# A minibinder against a DUF2508 domain-containing protein from Cohnella

Target sequence: MPGKSERDQTAAKMAEIERLTDQIREAERECAVANYRFQMAVGADEVDYAIFAMEAAEKKLSMLLKKAKQLWNAHHEAHEENREVGP

Starting binder sequence: DAVEEIRETAEVIARRALGRADSERGLDSPDDRRRALKLLAYGIRRLKQLAEQVEDEDPELADDIGELANELIDALVELVRIAIERARDQ

Here is the predicted structure of the unmutated complex.
Amino acid sequence: MPGKSERDQTAAKMAEIERLTDQIREAERECAVANYRFQMAVGADEVDYAIFAMEAAEKKLSMLLKKAKQLWNAHHEAHEENREVGP
Amino acid sequence: DAVEEIRETAEVIARRALGRADSERGLDSPDDRRRALKLLAYGIRRLKQLAEQVEDEDPELADDIGELANELIDALVELVRIAIERARDQ
């Protein structure tokens, strides 16, 4: 009975991490599509749009990676406080 | 025509990638710097492809595009040096 609330919190955190991982994989695919569009773009307007779209997709990925890093650090600090101190 | 479109494409790539790299030299934003590095890398690959596409029809333009690719390579190396230096200062 004391462990149920802790298990629920851990399961919710792991589910959030898994959902964010899926979002990152989707954003990575979007970056690949944007890069492909850039590779195929010909003409000043087409390639300029492709660069803009590629930069937007990369920014979205950066935002998701930052959020994932924050969740990862919080999870590991709660779970393994005495983790190795790197040089 | 097709050669003219290739020239315009190469010019936009070089302008956007070099401009982004230049603006990031004065800023300490690892995220923006990383994106500038990616644009340089993608641009270099694309410029080399464009030079190959036009080589037979306009070898002088192919050489010019190759020189643009070399400029992006130089900018990429400089931005990597800056990224390493700033990582050491943290």

Every structure and outcome here came from computational prediction, and none was measured in an assay.

## The binder's third helix and its neighbours

Leu39Tyr was a predicted loss for binding. In the starting design, the binder's Leu39, on its third helix, lay against the target's Ile51. The mutant could not be placed reliably on the target, so its contacts were unknown, but a larger ring with a polar tip may have fitted that aliphatic surface poorly.

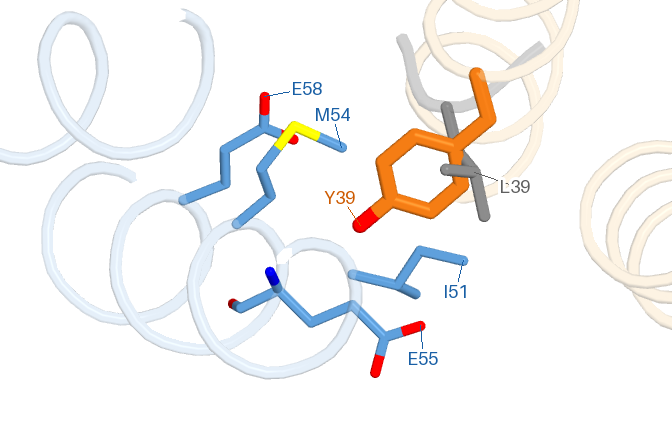
Leu39Tyr is shown with the target's Ile51, Met54, Glu55 and Glu58, with the old side chain gray, the new one orange and target residues blue. Only one of the repeated predictions is pictured each time, with dashes for its possible hydrogen bonds; the text goes by what most predictions agree on, which may be fewer bonds.

Under Arg46Phe, the predicted affinity moved sharply downward from the starting design's. Arg46, further along the same helix, had hydrogen-bonded to the backbone of the target's Gln39 and Ala41. No dependable complex emerged, perhaps because phenylalanine has no side-chain donor to offer those backbone groups.

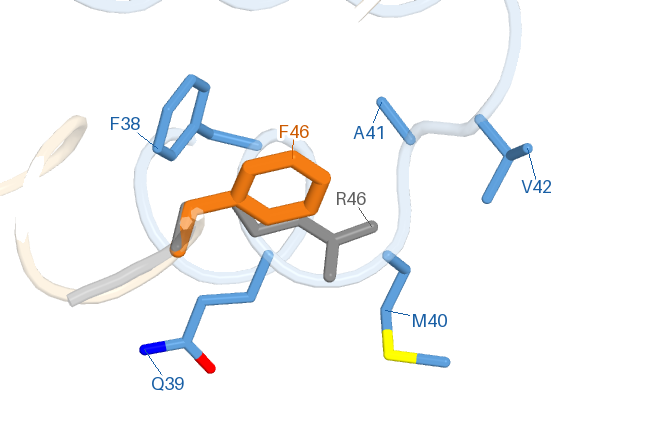
The Arg46Phe mutant is laid onto the earlier pose, beside the target's Phe38, Gln39 and Ala41.

Once Val12Tyr/Ile13Met/Asp31Asn/Arg46Leu was introduced, the binder was predicted to be weaker. On its first helix, Val12 had touched the target's Ala44 and Val47, and Ile13 the target's Phe38 and Val47. Asp31 had hydrogen-bonded to the target's Ser62, and position 46 again lost its donor. The mutant's placement was uncertain, and no single edit could be blamed.

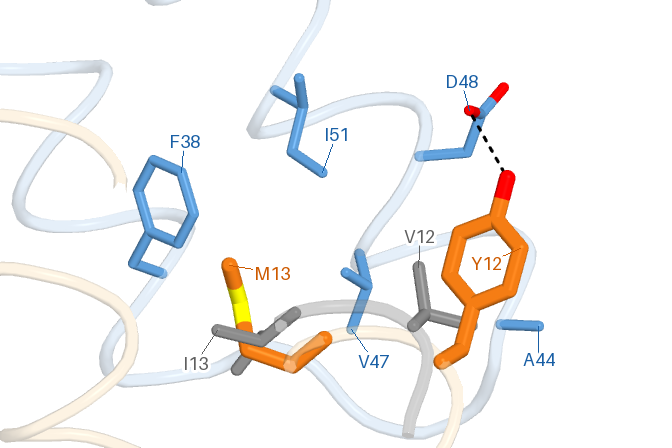
Val12Tyr and Ile13Met are shown with the target's Phe38, Ala44 and Val47.

Arg46Tyr was a large predicted loss for binding, again with no trustworthy complex. Tyrosine can donate a hydrogen bond, but a hydroxyl on a rigid ring probably could not meet the target's backbone as the flexible, charged arginine had.

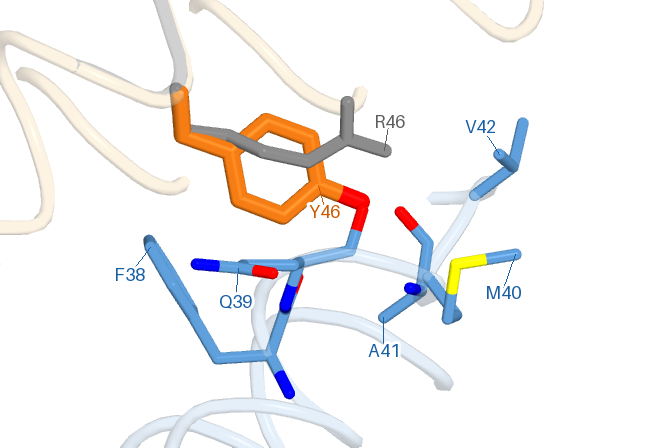
The Arg46Tyr mutant is laid onto the earlier pose, near the target's Gln39, Met40 and Ala41.

Under Glu5Asp/Thr9Val/Ile13Thr/Arg35Lys, the computed affinity fell steeply, and the binding mode was unresolved. The binder's Glu5 had rested on the target's Val42, while Thr9 and Arg35 had hydrogen-bonded to the target's Gly43 backbone and Ser62, respectively. Valine removed the hydroxyl at position 9 and threonine made position 13 more polar, but the effects could not be separated. The starting design remained the running best.

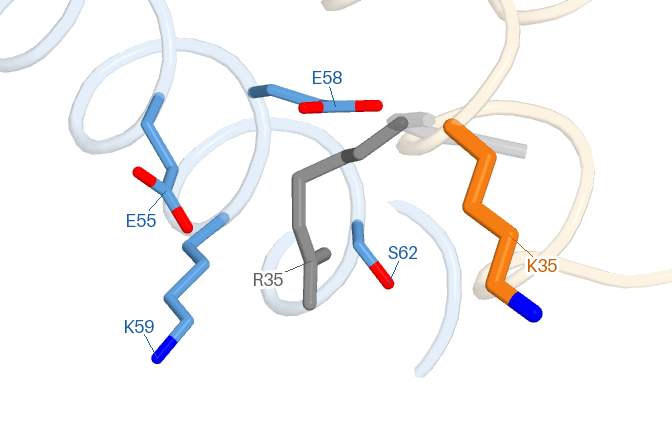
Arg35Lys is shown with the target's Glu55, Glu58, Lys59 and Ser62.

Once Arg46Lys was introduced, the binder became a tighter one in the prediction. Lysine kept the hydrogen bonds to the backbone of the target's Gln39 and Ala41, and also reached Phe38, both touching it and bonding to its backbone. Elsewhere, the binder's Arg16 picked up the target's Phe52. A compact ammonium group on a flexible chain seemed to suit the carbonyls where this target helix ends. This mutant became the running best.

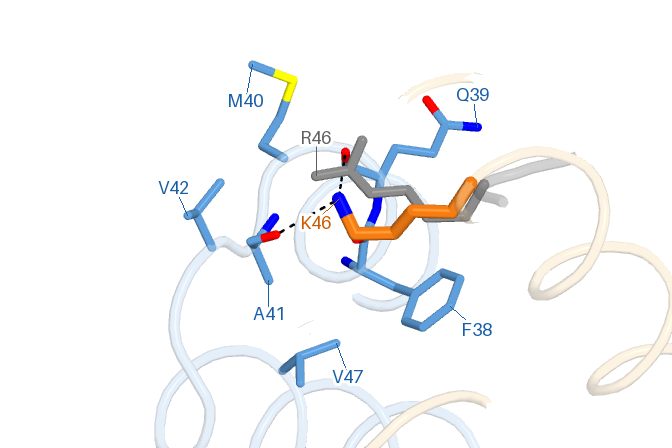
Arg46Lys is shown with the target's Phe38, Gln39 and Ala41.

## Along the target's Ile51 helix

Asp31Ser was a predicted loss against the new running best. Both residues only grazed the target's Ser62 and Lys66, so local contacts did not explain it, although a negative charge near Lys66 may have helped. The first helix also rearranged its contacts: the binder's Glu5 traded the target's Val42 for Gly43, Thr9 moved its hydrogen bond from Gly43 to Ala44, and Val12 lost Val47.

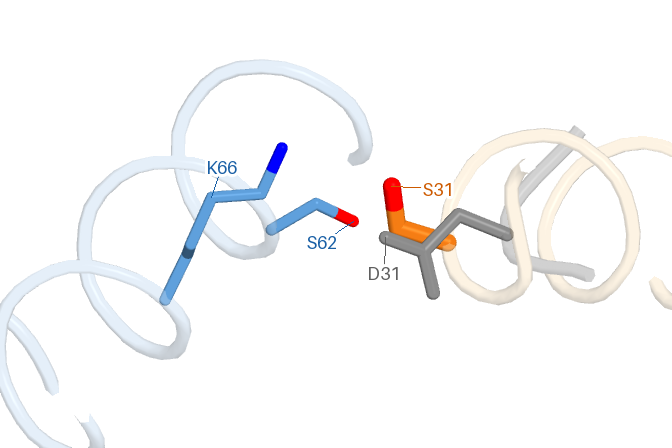
Asp31Ser is shown with the target's Ser62 and Lys66.

Under Leu39Ala, the modelled affinity moved far downward, and no convincing complex formed. Alanine was presumably too short to cover the target's Ile51. Taken with the tyrosine result, this suggested that the site preferred a medium-sized aliphatic side chain.

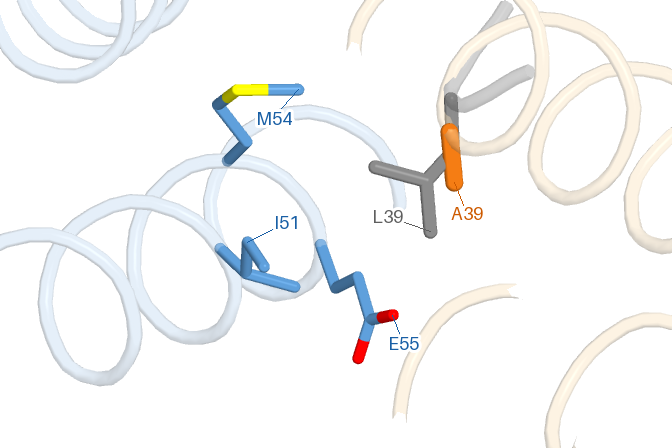
Leu39Ala is shown with the target's Ile51, Met54 and Glu55.

With Glu8Leu/Val12Ala/Asp31Ser/Lys38His, the binder was predicted to be much weaker and could not be positioned with confidence. Of the residues replaced, only Val12 had been firmly engaged, against the target's Ala44, Val47 and Asp48. Trimming it may have hurt, but Asp31Ser had already been unfavorable alone, and the other edits were not isolated.

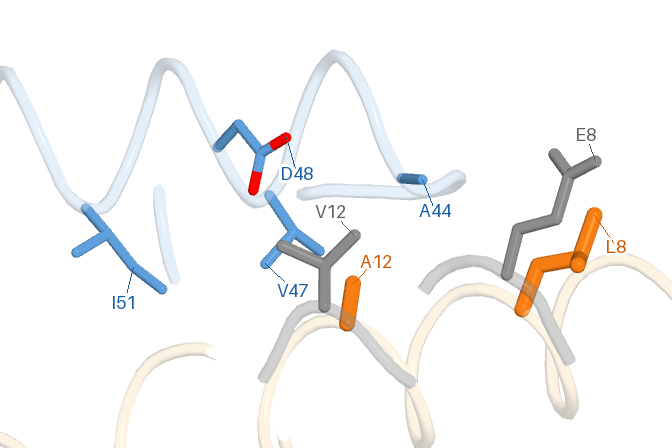
Val12Ala and Glu8Leu are shown with the target's Ala44, Val47 and Asp48.

Glu8Lys/Arg16Glu/Asp31Glu/Tyr42Phe was a large computed loss, with no reliable structure to inspect. The binder's Arg16 had formed salt bridges with the target's Asp48 and Glu55, and Tyr42 had lain against the target's Asn35, Phe38 and Met54. Putting glutamate opposite those acids was a plausible cause, though this mutant could not establish it.

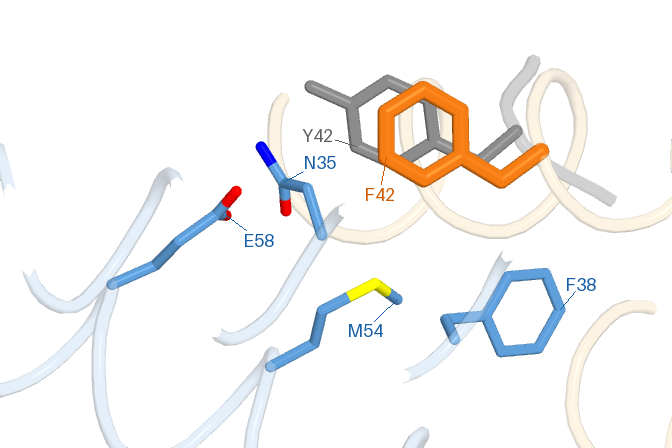
Tyr42Phe is shown with the target's Asn35, Phe38 and Met54.

Under Lys38Gly, the predicted affinity dropped sharply and the binder's placement became uncertain. Its Lys38 had only brushed the target's Glu58 in the running best, too little contact to explain the drop. Glycine's flexibility may instead have destabilized the third helix.

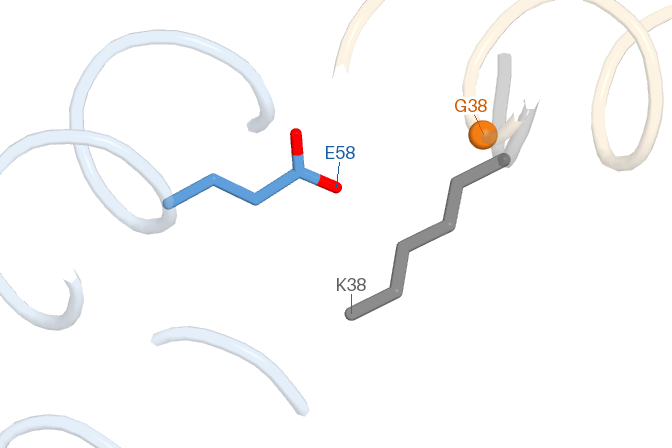
Lys38Gly is shown with the target's Glu58.

Once Arg35Trp was introduced, the binder was expected to bind more tightly. Arginine had touched the target's Glu58 and Lys59 and hydrogen-bonded to Ser62, at the price of holding a positive charge near Lys59. Tryptophan lay along the target's Met54, Glu55 and Glu58 instead. Relief of that repulsion and a broad ring against the helix probably outweighed the lost hydrogen bond. The binder's Lys38 also settled against Glu58, while Arg16 gave up its salt bridge to Glu55. The running best now carried Arg35Trp/Arg46Lys.

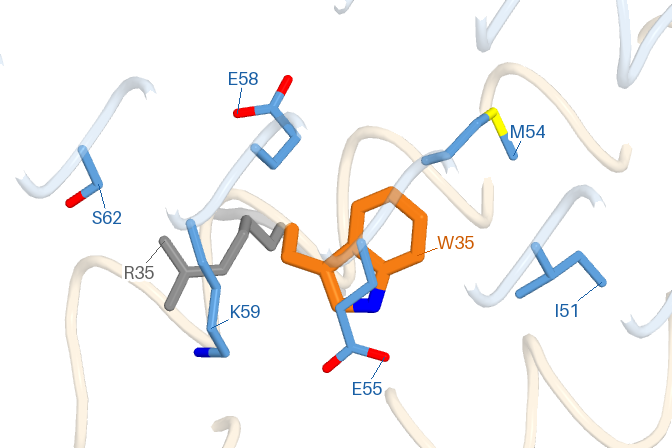
Arg35Trp is shown with the target's Met54, Glu55, Glu58, Lys59 and Ser62.

## Around the target's Phe38 and the following loop

Gly43Ser in the binder was predicted to be binding-neutral. Either residue made only glancing contact with the target's Phe38, so there seemed to be room for a small side chain but little to gain. The binder's Glu5 added a contact with the target's own Gly43. The edit was not kept.

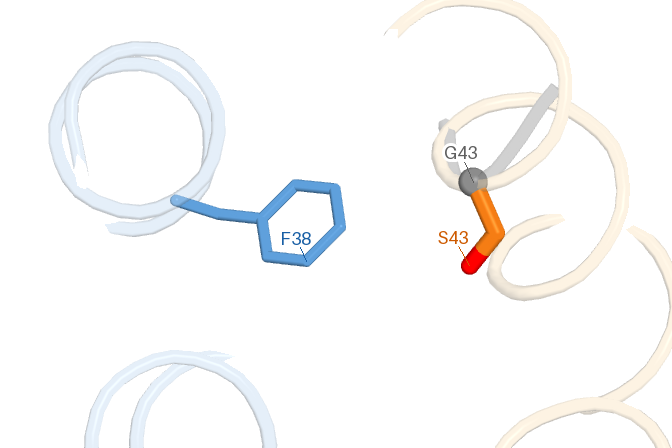
The binder's Gly43Ser is shown with the target's Phe38.

Under Val12Thr, the computed affinity did not move appreciably. Threonine still touched the target's Val47 and Asp48, though no longer Ala44. Its branched shape resembles valine's, which may have mattered more here than polarity. Valine stayed.

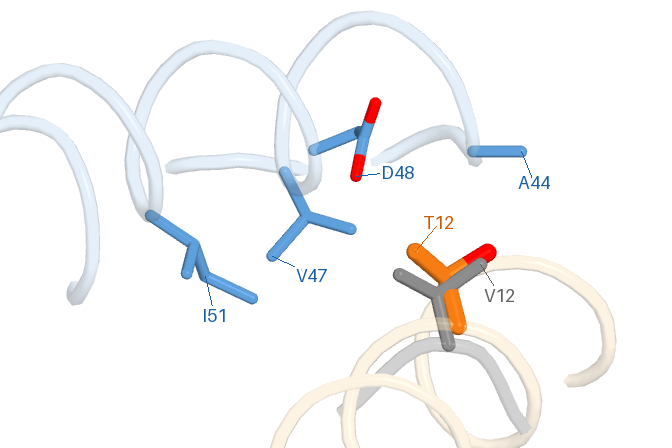
Val12Thr is shown with the target's Ala44, Val47 and Asp48.

Once Glu5Leu was introduced, the binder became much weaker in the prediction. Leucine sat against the target's Val42 just as glutamate had, so the contacts offered no explanation, and the running best was unchanged.

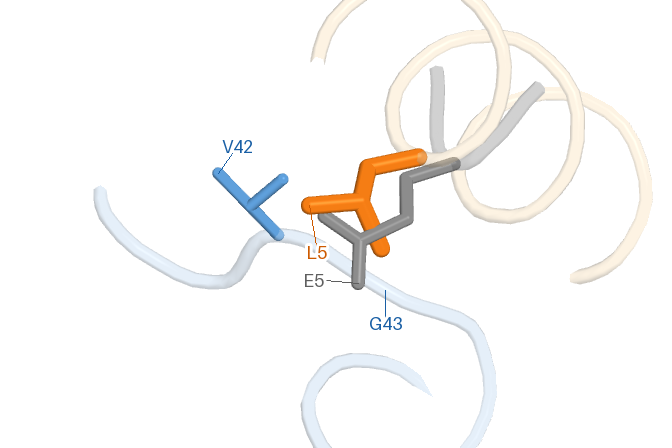
Glu5Leu is shown with the target's Val42 and Gly43.

Ile13Val was binding-neutral in the model. The shorter side chain lost the target's Val47 but kept Phe38, suggesting that isoleucine's extra reach was dispensable. Isoleucine was retained.

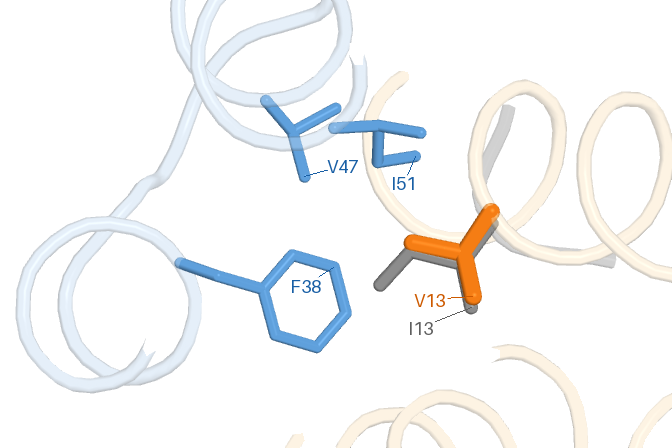
Ile13Val is shown with the target's Phe38, Val47 and Ile51.

## Across the interface and away from it

Under Glu5Leu/Lys38Ile/Tyr42Ala/Arg88Leu, the predicted affinity moved upward. The binder's Ala42 lost tyrosine's contact with the target's Asn35 but kept Phe38 and Met54, and its backbone hydrogen-bonded to the target's Gln39. Ile38 stayed against the target's Glu58 without lysine's salt bridge, Leu5 stayed on the target's Val42, and position 88, on the fourth helix, had no lasting contact before or after.

The binder's Glu8 now engaged the target's Gly43 and Ala44, bonding to the latter's backbone. In exchange, Thr9 lost the target's Val47, Val12 lost Asp48, and Lys46 lost its hydrogen bond to Phe38. Removing the tyrosine ring may have let the helices settle differently, but no edit could be credited alone, and Glu5Leu by itself had been strongly unfavorable. All four were carried into the running best.

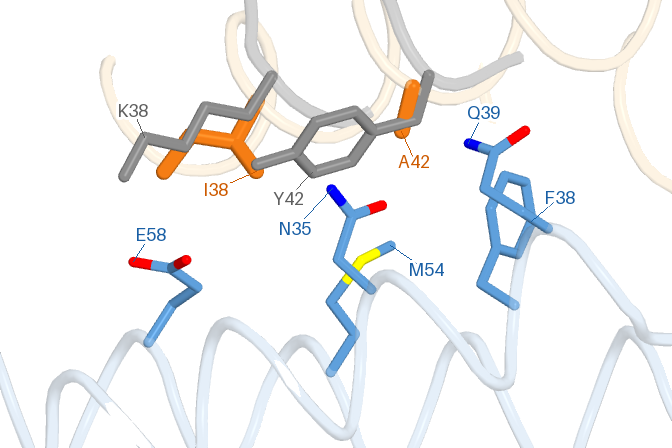
Tyr42Ala and Lys38Ile are shown with the target's Asn35, Phe38, Gln39, Met54 and Glu58.

With Arg16Lys/Asp31Glu/Leu39Arg/Ala42Met, the binder was predicted to be far weaker, and it shifted on the target. Lys16 kept arginine's contacts with the target's Asp48 and Ile51, but Arg39 left Ile51 for a salt bridge with Glu58. Glu31 lost aspartate's bonds to the target's Ser62 and Lys66, and Met42 reached Asn35 while losing the backbone bond to Gln39. The binder's Trp35 gained the target's Leu61, but Glu8 let go of Gly43 and Ala44, and Asp32 of Lys59. The new contacts apparently did not repay the lost ones, though the blame could not be apportioned.

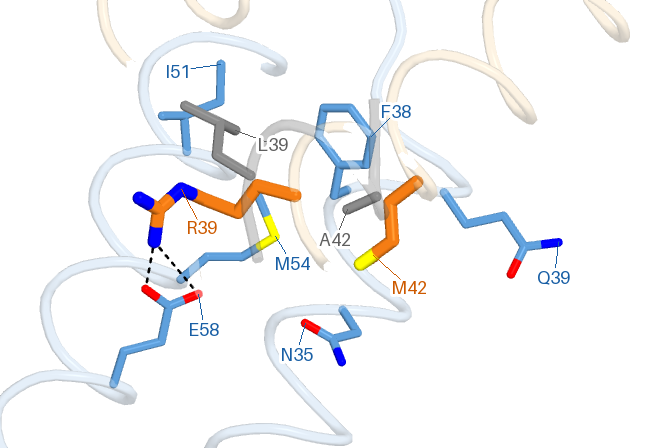
Ala42Met and Leu39Arg are shown with the target's Asn35, Phe38, Gln39, Ile51, Met54 and Glu58.

Gly26Ala was computed to be binding-neutral. Neither residue at this site on the binder's second helix made persistent contact with the target, and the edit was not adopted.

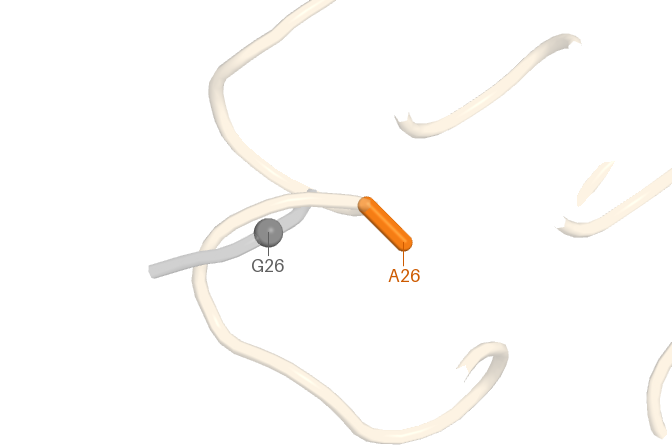
Gly26Ala is shown, with no target residue near enough to be drawn.

## What this target wants from a binder

The best design overall carried Glu5Leu/Arg35Trp/Lys38Ile/Tyr42Ala/Arg46Lys/Arg88Leu. It was predicted to bind far better than the starting design, with a confidently modelled interface.

Final binder sequence: DAVELIRETAEVIARRALGRADSERGLDSPDDRRWALILLAAGIRKLKQLAEQVEDEDPELADDIGELANELIDALVELVRIAIERALDQ

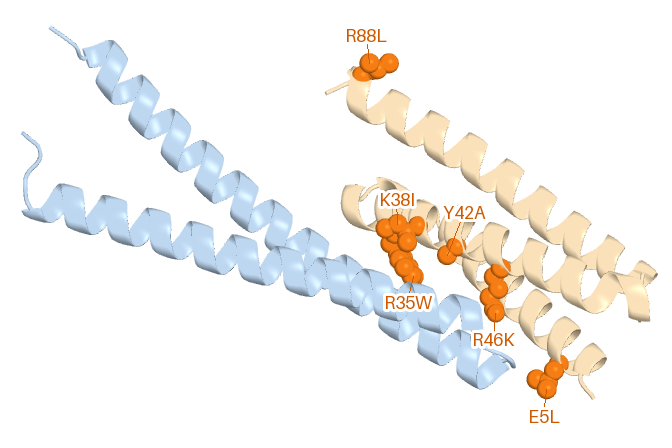
The whole final complex is shown with the target pale blue, the binder pale orange and side chains that differ from the start as orange spheres.

The predictions favored a flexible, positively charged donor at binder position 46, lysine above arginine, facing the target's backbone at Gln39 and Ala41. They favored leucine at 39 against the target's Ile51, and tryptophan at 35 along Ile51, Met54, Glu55 and Glu58. On the first helix, branched side chains at 12 and 13 covered the target's Val47 and Phe38, with threonine tolerated at 12 and valine at 13. Leu5, Ile38, Ala42 and Leu88 were supported only as a set.

Polar contacts framed this core, although most were never tested singly. The binder's Glu8 and Thr9 bonded to the target's backbone at Ala44 and Gly43. Its Arg16, Arg20 and Arg34 paired with the target's Asp48, Glu55 and Glu58, and its Asp31 and Asp32 with the target's Lys66 and Lys59.

The predictions argued against aromatic rings at binder position 46, alanine or tyrosine at 39, glycine at 38, serine at 31 and leucine at 5 on its own. More tentatively, they favored keeping like charges away from the target's Asp48, Glu55 and Lys59.